# Mutational analysis of a minibinder against a bacterial glycosidase

The target was a bacterial glycosidase.

Target sequence: MKLHRYKGNPILSPHPDHPWEDLAVFNPAAWYDEMSREVLLLYRAAESGPEYKCYFGLAKSKDGYHFERVSDQPVLSPSIEGFDGATIQDPRMIKMGDWFYVTYAGRHYPFGQFWIPEVRKKYVTPAECPECFPRYLRINATLTGLLLTRDFKTWIRAGWLTDPLLDDRDVILFPEKVNGKYVMMHRPLEWVGPEYGVEHASAWISFADDLMGFRQSKLLITNKYPWETAKLGVNIPPIKTGHGWLTIYHAVGPDKHYRLGAVLLDLDDPSIVRHRTPDWLMQPETDYEIEGYYRGVCFPCGAVVIDGTLFVYYGGGDKYCAVATCDLEDLVQHLLRCPA

Starting binder sequence: GIRRLFRRYIREDRRMLRYLLKFEAKKNPIARKIVKIMLRNVSKFNTARFVRRVYRRVRRLYRKNRGKLSPLMRRAVRYFLGFARYVILRLRR

This is the structural model for those sequences.
């Protein structure tokens, strides 16, 4: 069972006339509006400037394949004052009622370019931060926040969603409550070793009465197969099916490539993995997945179902947006034949 | 639980703030004022109403004066504001 790449990929490429997205456009969240029959992509964009700031852009499509940008400007920029003062990254979005809820990674310090003199004089580098400062400031850890919006024009930054003592990424909300509770999956880098029961960064699940009240987590997915030996994290908001909550995850193997797997979680208790693909659904193979800032990555942040077809939107090579599809029922039936 | 988590954060915040008072704010009256407000109040973060009041005061002073603050001071104030919001959101239930 493999995802099928769209022949017209990449579906979004860097735009040379837009300084905020002239380097890369990747790792898109997705939403399908059944009323208008449009797909929205909320995508991460990167500038070529020395700070390598990342922004969110918005694009839409009537067929899920051909996208047009909604604006020549970002729909959200890094804040000046928050944990996301330098970059906003890897959005995942769900809609509950009239509100979109967007989880996103941020850093208050420029990604990958803080050694450049012009950038460095604006910031204290992590290595220069006094030892008595909180760990988050000393290592420029990635935190995840929560955004709310109705229209992608007016935004509420709700603040830190994750524990500021953790580098916590791949934080995803379920699109609805399960048994009256909000559900979040996440991947904290520091939860490794004997006290956590895992050797590598793994995916965890948490339940809460309030969106900002997640406290306790249970291990959900850890490395199991040879292609998953370095680290792993969850990718898309789960899709509810008649047989379980379908989600896609990534794992990094010895070659440092990002490959995709899938799981079915129990409908009533999504902390239980019922089925898991033993082989990857997709691996980096094409020029738009190999060439770019990171060689060898397929990284989805959203998927939608249109007329029984699963559309998986993914970042390729940390430079492009692409799409791959499969028949949803075929994927579910394949998973039902897979072990836990 | 949540109370143990807040105590750990408060301890780290106080260490940072004492450093800033001693080494960054020595000859900067605005920085000294902001650090003293943060340091005097962080151990009293027990209700959302109180924490929100401190948050707004520090934010107002920071916005008015950020150009007079060192990069290290600006980083510390931005962290403190994020921490205060984190606490508010956990206390408002």
């Amino acid at each position: 069972m493999k995802l099928h790449r769209y022949k017209g990929n990449p579906i979004l490429s860097p735009h040379p006339d837009h300084p905020w997205e002239d380097l890369a456009v990747f790792n898109p969240a997705a939403w399908y509006d059944e009323m208008s029959r449009e797909v929205l992509l909320l995508y991460r964009a990167a500038e070529s400037g020395p700070e390598y700031k990342c922004y969110f852009g918005l694009a839409k499509s009537k067929d899920g394949y051909h996208f047009e940008r909604v604006s020549d400007q970002p729909v959200l920029s890094p804040s000046i004052e928050g944990f996301d003062g330098a970059t906003i990254q890897d959005p995942r979005m769900i809609k509950m009622g009239d509100w979109f809820y967007v989880t996103y990674a941020g850093r208050h310090y420029p990604f990958g370019q803080f050694w450049i003199p012009e950038v460095r004089k604006k910031y204290v580098t992590p290595a220069e931060c006094p030892e008595c400062f909180p760990r988050y400031l000393r290592i420029n850890a990635t935190l995840t926040g929560l955004l709310l919006t109705r229209d992608f024009k007016t935004w509420i930054r709700a603040g830190w969603l994750t524990d500021p003592l953790l580098d916590d990424r791949d934080v995803i909300l379920f699109p609805e409550k399960v048994n009256g509770k909000y559900v979040m999956m996440h991947r904290p880098l520091e939860w490794v070793g004997p006290e956590y029961g895992v050797e590598h960064a793994s995916a965890w699940i948490s339940f809460a009465d309030d969106l900002m009240g997640f406290r306790q987590s249970k291990l959900l997915i850890t490395n199991k197969y040879p292609w998953e030996t370095a680290k792993l994290g969850v990718n898309i908001p789960p899709i509810k099916t008649g047989h379980g909550w379908l989600t896609i995850y990534h794992a990094v193997g010895p070659d440092k490539h990002y490959r995709l797997g899938a799981v079915l979680l129990d409908l009533d208790d999504p902390s239980i993995v019922r089925h898991r693909t033993p082989d990857w659904l997709m691996q980096p193979e094409t020029d738009y997945e190999i060439e770019g800032y990171y060689r060898g990555v397929c990284f989805p942040c959203g998927a939608v179902v249109i007329d029984g077809t699963l559309f998986v939107y993914y970042g390729g090579g940390d430079k492009y947006c692409a799409v791959a599809t499969c028949d949803l029922e075929d994927l579910v039936q394949h998973l039902l034949r897979c072990p836990a | 639980g949540i109370r143990r988590l807040f105590r750990r954060y408060i301890r780290e915040d106080r260490r940072m703030l004492r450093y800033l008072l001693k080494f960054e704010a020595k000859k900067n009256p605005i920085a000294r004022k902001i650090v003293k407000i943060m340091l005097r109040n962080v151990s009293k973060f027990n209700t959302a109403r109180f924490v929100r009041r401190v948050y707004r005061r520090v934010r107002r002073l920071y916005r008015k004066n950020r150009g007079k603050l060192s990069p290290l001071m600006r980083r510390a104030v931005r962290y403190f504001l994020g921490f205060a919001r984190y606490v508010i959101l956990r206390l408002r239930r």

All structures and binding outcomes described here were predicted by computation, and none was measured experimentally.

## Trial 1. L20->Y

The binder mutation L20->Y greatly reduced predicted binding, and the starting design remained the baseline. L20, in helix 1, had rested against target F133. The variant could not be placed reliably on the target, so its contacts were unknown. A larger ring with a polar hydroxyl may have fitted poorly into this hydrophobic contact.

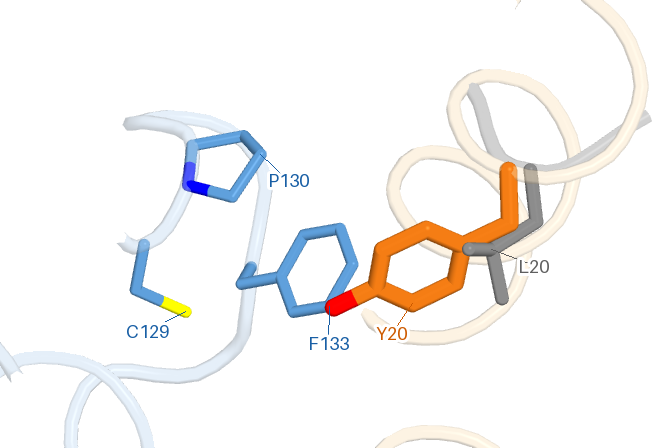
L20->Y overlaid on the baseline pose near target C129, P130 and F133, with the old side chain in gray, the new one in orange and target residues in blue. Each close-up shows one of several predicted models, with close polar atoms joined by dashes; the text follows the consensus of the predictions, so the two can differ.

## Trial 2. R75->S

With R75->S, the design was predicted to bind much better and became the baseline. R75, in helix 4, had lain against target H108, Y109 and L137, hydrogen bonding to H108 and the backbone of V124. Serine kept the Y109 contact and bonded to H108 through its own backbone.

Elsewhere, binder R59 reached target E81, and binder R74 and R78 gained hydrogen bonds to the target backbone at K122 and G82, respectively, while binder R85 lost its bond to the backbone of target A158. Despite its own contacts, the long arginine may have kept its neighbors from settling against the target.

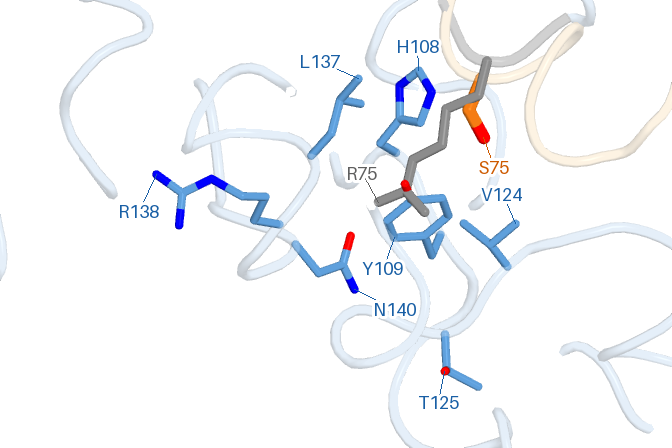
R75->S among target H108, Y109, V124 and L137.

## Trial 3. L5->K + G82->S

Predicted binding improved with L5->K + G82->S, and both mutations were carried forward. Position 5, in helix 1, had no persistent target contact before or after. In helix 4, binder G82 had only grazed target W160, whereas serine packed against that ring and hydrogen bonded to the backbone of target F83. A small hydroxyl-bearing side chain thus seemed the likelier source of the gain, although it was not tested alone.

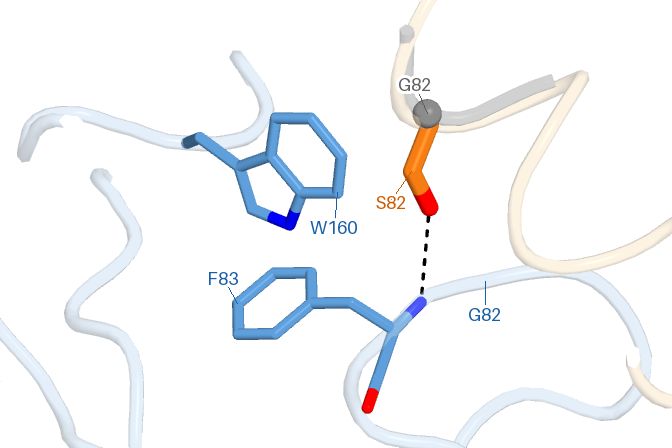
Binder G82->S beside target G82, F83 and W160.

## Trial 4. Y86->F

Y86->F left predicted binding essentially unchanged and was not retained. Either ring at this helix 4 position lay against target W160 and P164, suggesting that the aromatic surface made the contact and the hydroxyl added little.

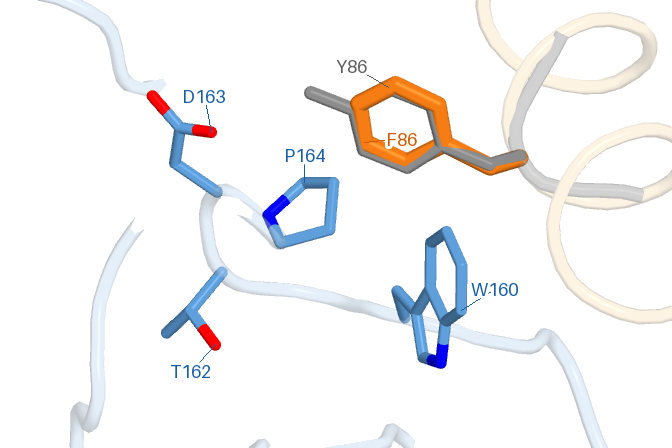
Y86->F with target W160, T162, D163 and P164.

## Trial 5. L72->E

The L72->E variant was predicted to bind worse and was set aside. L72, in helix 4, had occupied a hydrophobic patch formed by target V124, P130 and F133, of which glutamate touched only F133. Binder S75 also exchanged its backbone hydrogen bond to target H108 for simple packing, while binder R78 gained a bond to that histidine. A carboxylate is costly to remove from water and probably suited the nonpolar patch poorly.

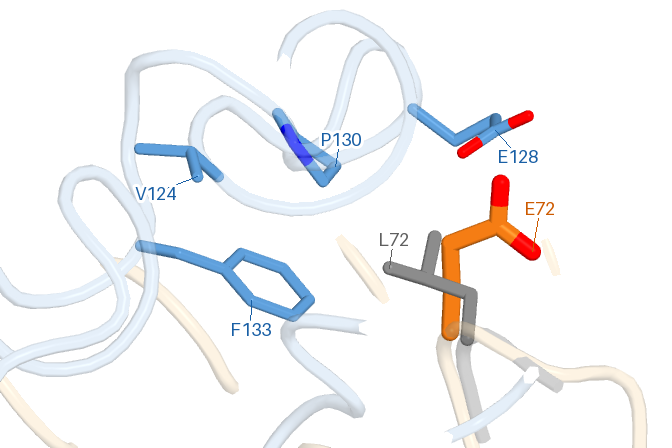
L72->E near target V124, E128, P130 and F133.

## Trial 6. R92->P

After R92->P, predicted binding was about the same, and the baseline was kept. Neither residue made a lasting target contact from this loop at the binder's C-terminus, which may explain why even a conformationally restricted proline was tolerated.

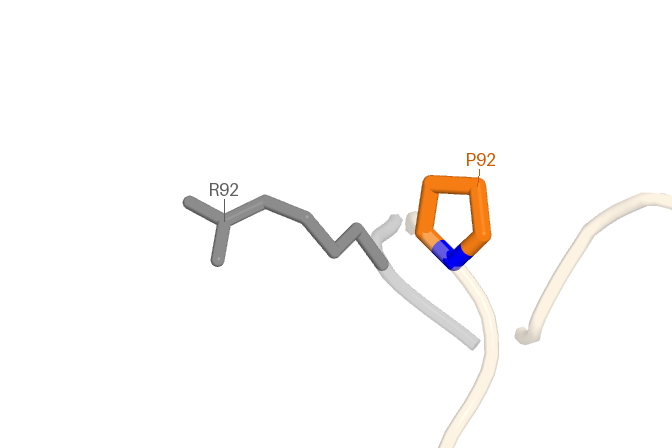
R92->P, with no target residue near enough to be drawn.

## Trial 7. E12->P + A76->R + Y86->M + L89->F

The combination E12->P + A76->R + Y86->M + L89->F sharply reduced predicted binding and was discarded. In the baseline, binder E12 had lightly touched target C132 and P134, and binder A76 had brushed target F133. Further along helix 4, Y86 had met target W160 and P164, and binder L89 had met target A158 and M212.

No dependable bound structure emerged for the variant. Proline could have distorted helix 1, or arginine could have crowded the hydrophobic surface at target F133, but the loss could not be assigned to any one mutation.

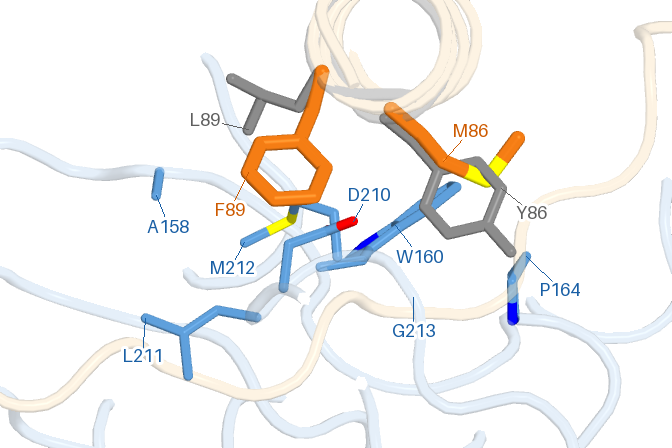
Y86->M + L89->F superimposed on the baseline pose, near target A158, W160, P164 and M212.

## Trial 8. Y62->E + R66->E + R74->K + R78->N

A design carrying Y62->E + R66->E + R74->K + R78->N was predicted to bind much worse, so the baseline stood. In helix 3, Y62 had bonded to the backbone of target I80 and leaned on target E81, while binder R66 had touched I80. In helix 4, R74 had bonded to the backbone of target K121 and K122. None of their replacements held a steady contact.

Binder N78 still formed hydrogen bonds around target G82 and H108 but lacked the arginine's contact with E81. Binder S75 lost hydrogen bonds to target H108 and Y109, although it now packed against H108, and binder R15 against target C132. The lost anchors plausibly contributed to the decline, as might the negative charge introduced near target E81.

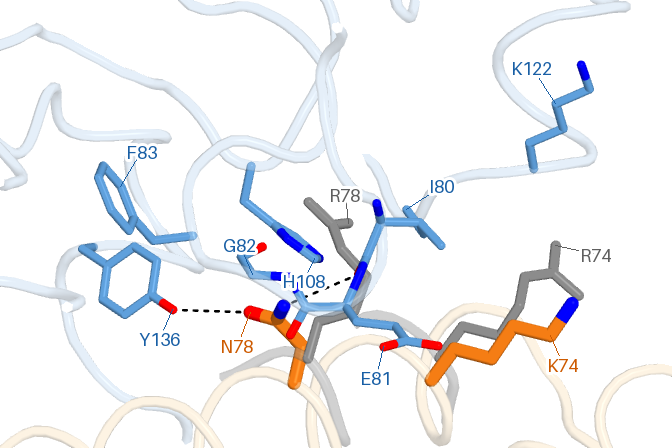
R78->N + R74->K with target I80, E81, G82, H108 and K122.

## Trial 9. Y62->T + R66->I + R74->Q + F83->L

Predicted binding was greatly reduced by Y62->T + R66->I + R74->Q + F83->L, and none of these was kept. Binder positions 62, 66 and 74 again lost their contacts with target I80, E81, K121 and K122. Leucine at binder position 83 still touched target W160, as phenylalanine had. Binder S75 again lost its bonds to target H108 and Y109, and binder R78 moved a hydrogen bond from the backbone of target G82 to that of I80.

No acidic residue was introduced here, so the contacts lost in both this trial and the previous one offered a more general explanation than charge repulsion.

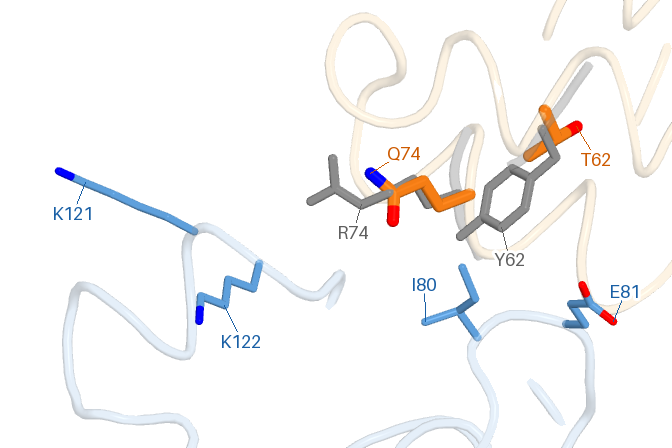
Y62->T + R74->Q near target I80, E81, K121 and K122.

## Trial 10. K33->R + Y86->F

K33->R + Y86->F made no appreciable difference to predicted binding, and the pair was not adopted. Neither basic residue at position 33, in helix 2, engaged the target consistently. Binder F86 once more reproduced the tyrosine's packing against target W160 and P164.

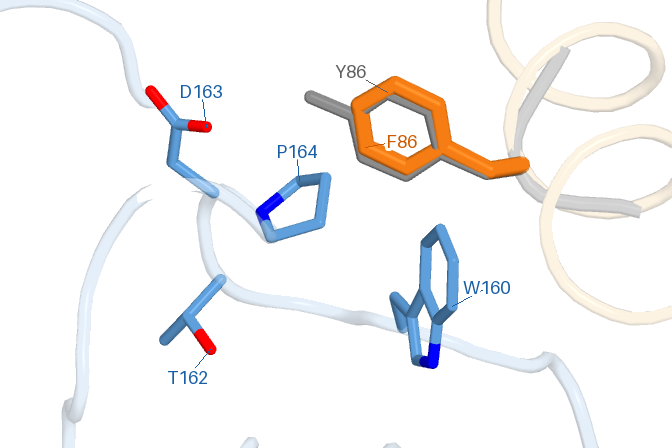
Y86->F alongside target W160, T162, D163 and P164.

## Trial 11. V35->A + R85->V + Y86->F + L89->R

The variant V35->A + R85->V + Y86->F + L89->R was predicted to bind better and replaced the baseline. Position 35, in helix 2, had no stable target contact in either form, and binder F86 preserved the packing against target W160 and P164. Binder R85 had bonded to the backbone of target R157 and lain along A158 and G159, which valine only skimmed.

One helical turn away, binder R89 kept the leucine's contacts with target A158 and M212 and added hydrogen bonds to the backbone of R157 and A158. Arginine can pack with its aliphatic stem while its tip donates to carbonyls, and position 89 may have offered it better geometry than position 85. Its contribution was not isolated, however.

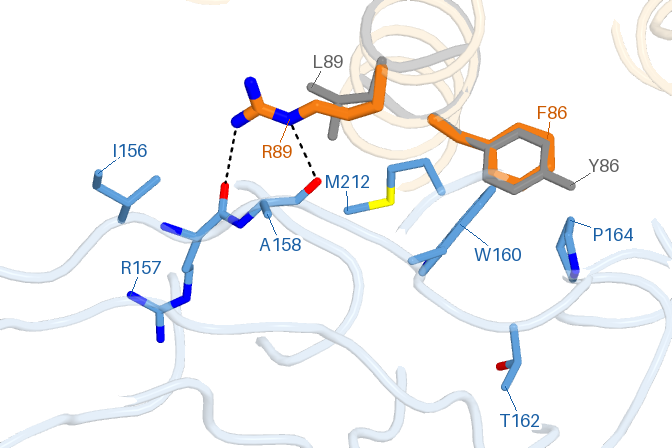
L89->R + Y86->F with target R157, A158, W160, P164 and M212.

## Trial 12. R15->H + R63->K

R15->H + R63->K strongly reduced predicted binding and was rejected. Histidine at position 15, in helix 1, grazed target C132 just as arginine had, and lysine at position 63, in helix 3, maintained the salt bridge with target E81. These local contacts did not explain the result. Binder S75 lost its backbone bond to target H108, packing against it instead, and lost its contacts with Y109, but the link to either mutation was unclear.

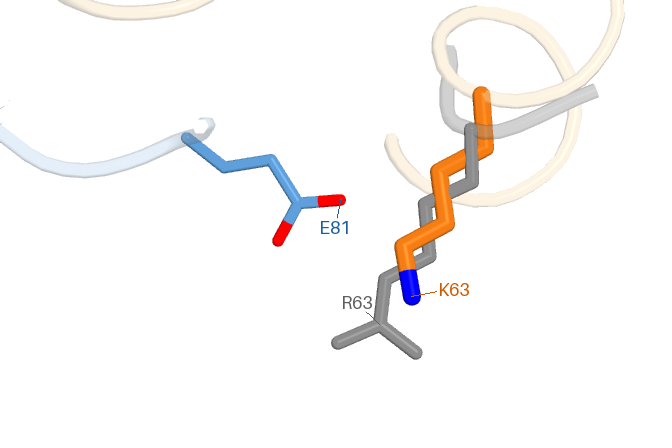
R63->K beside target E81.

## Trial 13. L72->H + R89->K

With L72->H + R89->K, the binder was predicted to bind far worse, and the baseline was retained. Binder L72 had covered target V124, P130 and F133, while binder R89 had engaged target R157, A158 and M212. The variant's position on the target was too uncertain to assign new contacts. Polar histidine may have suited the hydrophobic patch poorly, as inferred for glutamate in trial 5, and lysine may not have reproduced arginine's backbone bonds. The two effects could not be separated.

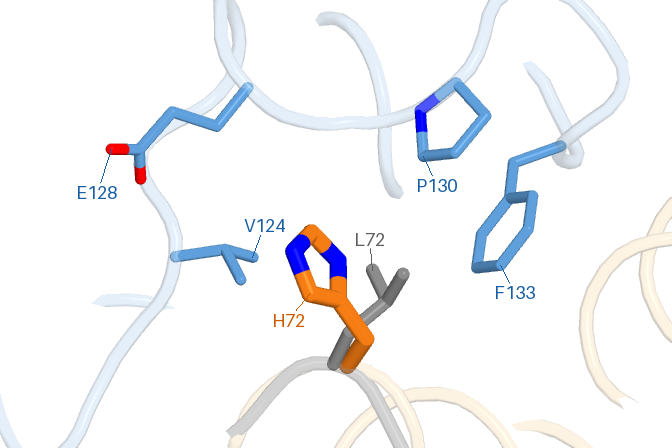
L72->H overlaid on the baseline pose, with target V124, E128, P130 and F133.

## Trial 14. S82->W

S82->W caused a large reduction in predicted binding and was not carried forward. Serine had bonded to the backbone of target F83 and touched W160. Tryptophan bonded instead to the backbone of target E81 and spread across target G82, F83, R157, G159 and W160.

Binder Y9, R63 and R78 gained contacts with target D163, E81 and H108, respectively, but packing was lost between binder R66 and target I80 and between binder S75 and target Y109. The bulky indole may have disturbed the wider fit, in which case its broader contact reflected crowding.

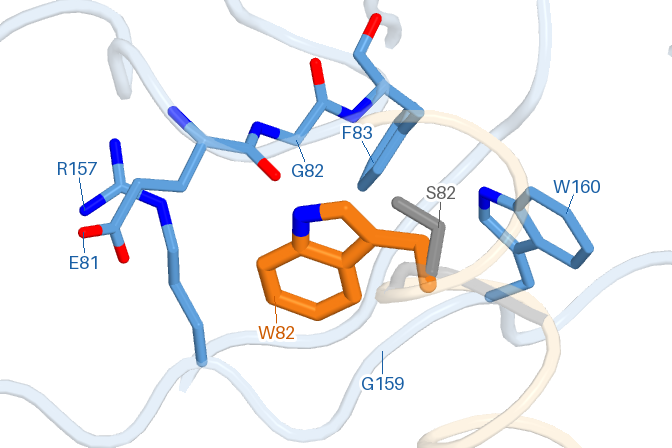
Binder S82->W among target E81, G82, F83, R157, G159 and W160.

## The final design and the preferences of the target

The best design was that of trial 11, which carried L5->K + V35->A + R75->S + G82->S + R85->V + Y86->F + L89->R. It was predicted to bind much better than the starting design, and its interface was modelled with confidence.

Final binder sequence: GIRRKFRRYIREDRRMLRYLLKFEAKKNPIARKIAKIMLRNVSKFNTARFVRRVYRRVRRLYRKNRGKLSPLMRSAVRYFLSFAVFVIRRLRR

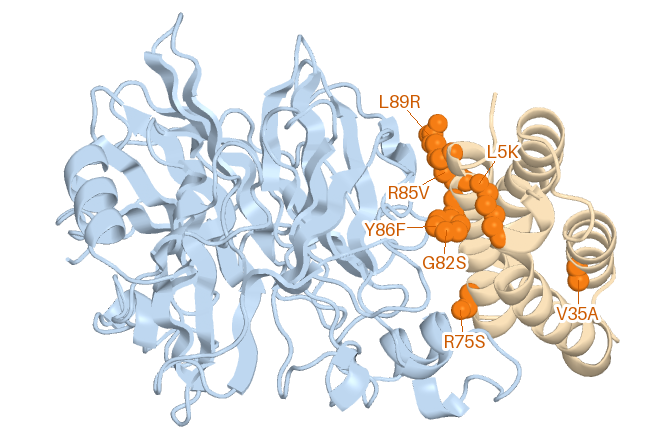
The final complex, with the target in pale blue, the binder in pale orange and side chains that differ from the start as orange spheres.

The predictions favored hydrophobic side chains over two target patches. Binder M16, Y19, L20 and L72 gathered around target F133, while binder Y79, F83 and either phenylalanine or tyrosine at 86 covered target W160. At binder positions 75 and 82 they favored small hydrogen-bonding residues, with serine at 75 giving the only gain traced to a single mutation.

Around this center, the favored designs used long polar side chains. Binder Y62, R63 and R66 held the target loop at I80 and E81, binder Y9 bonded to target D163, and arginines at binder positions 74, 78, 89 and 90 bonded to the target backbone. The predictions argued against tyrosine at binder position 20, polar residues at 72, and bulky residues at 75 or 82. On the less direct evidence of combined mutations, they also favored keeping Y62, R66 and R74, and caution in treating lysine as a substitute for an interface arginine.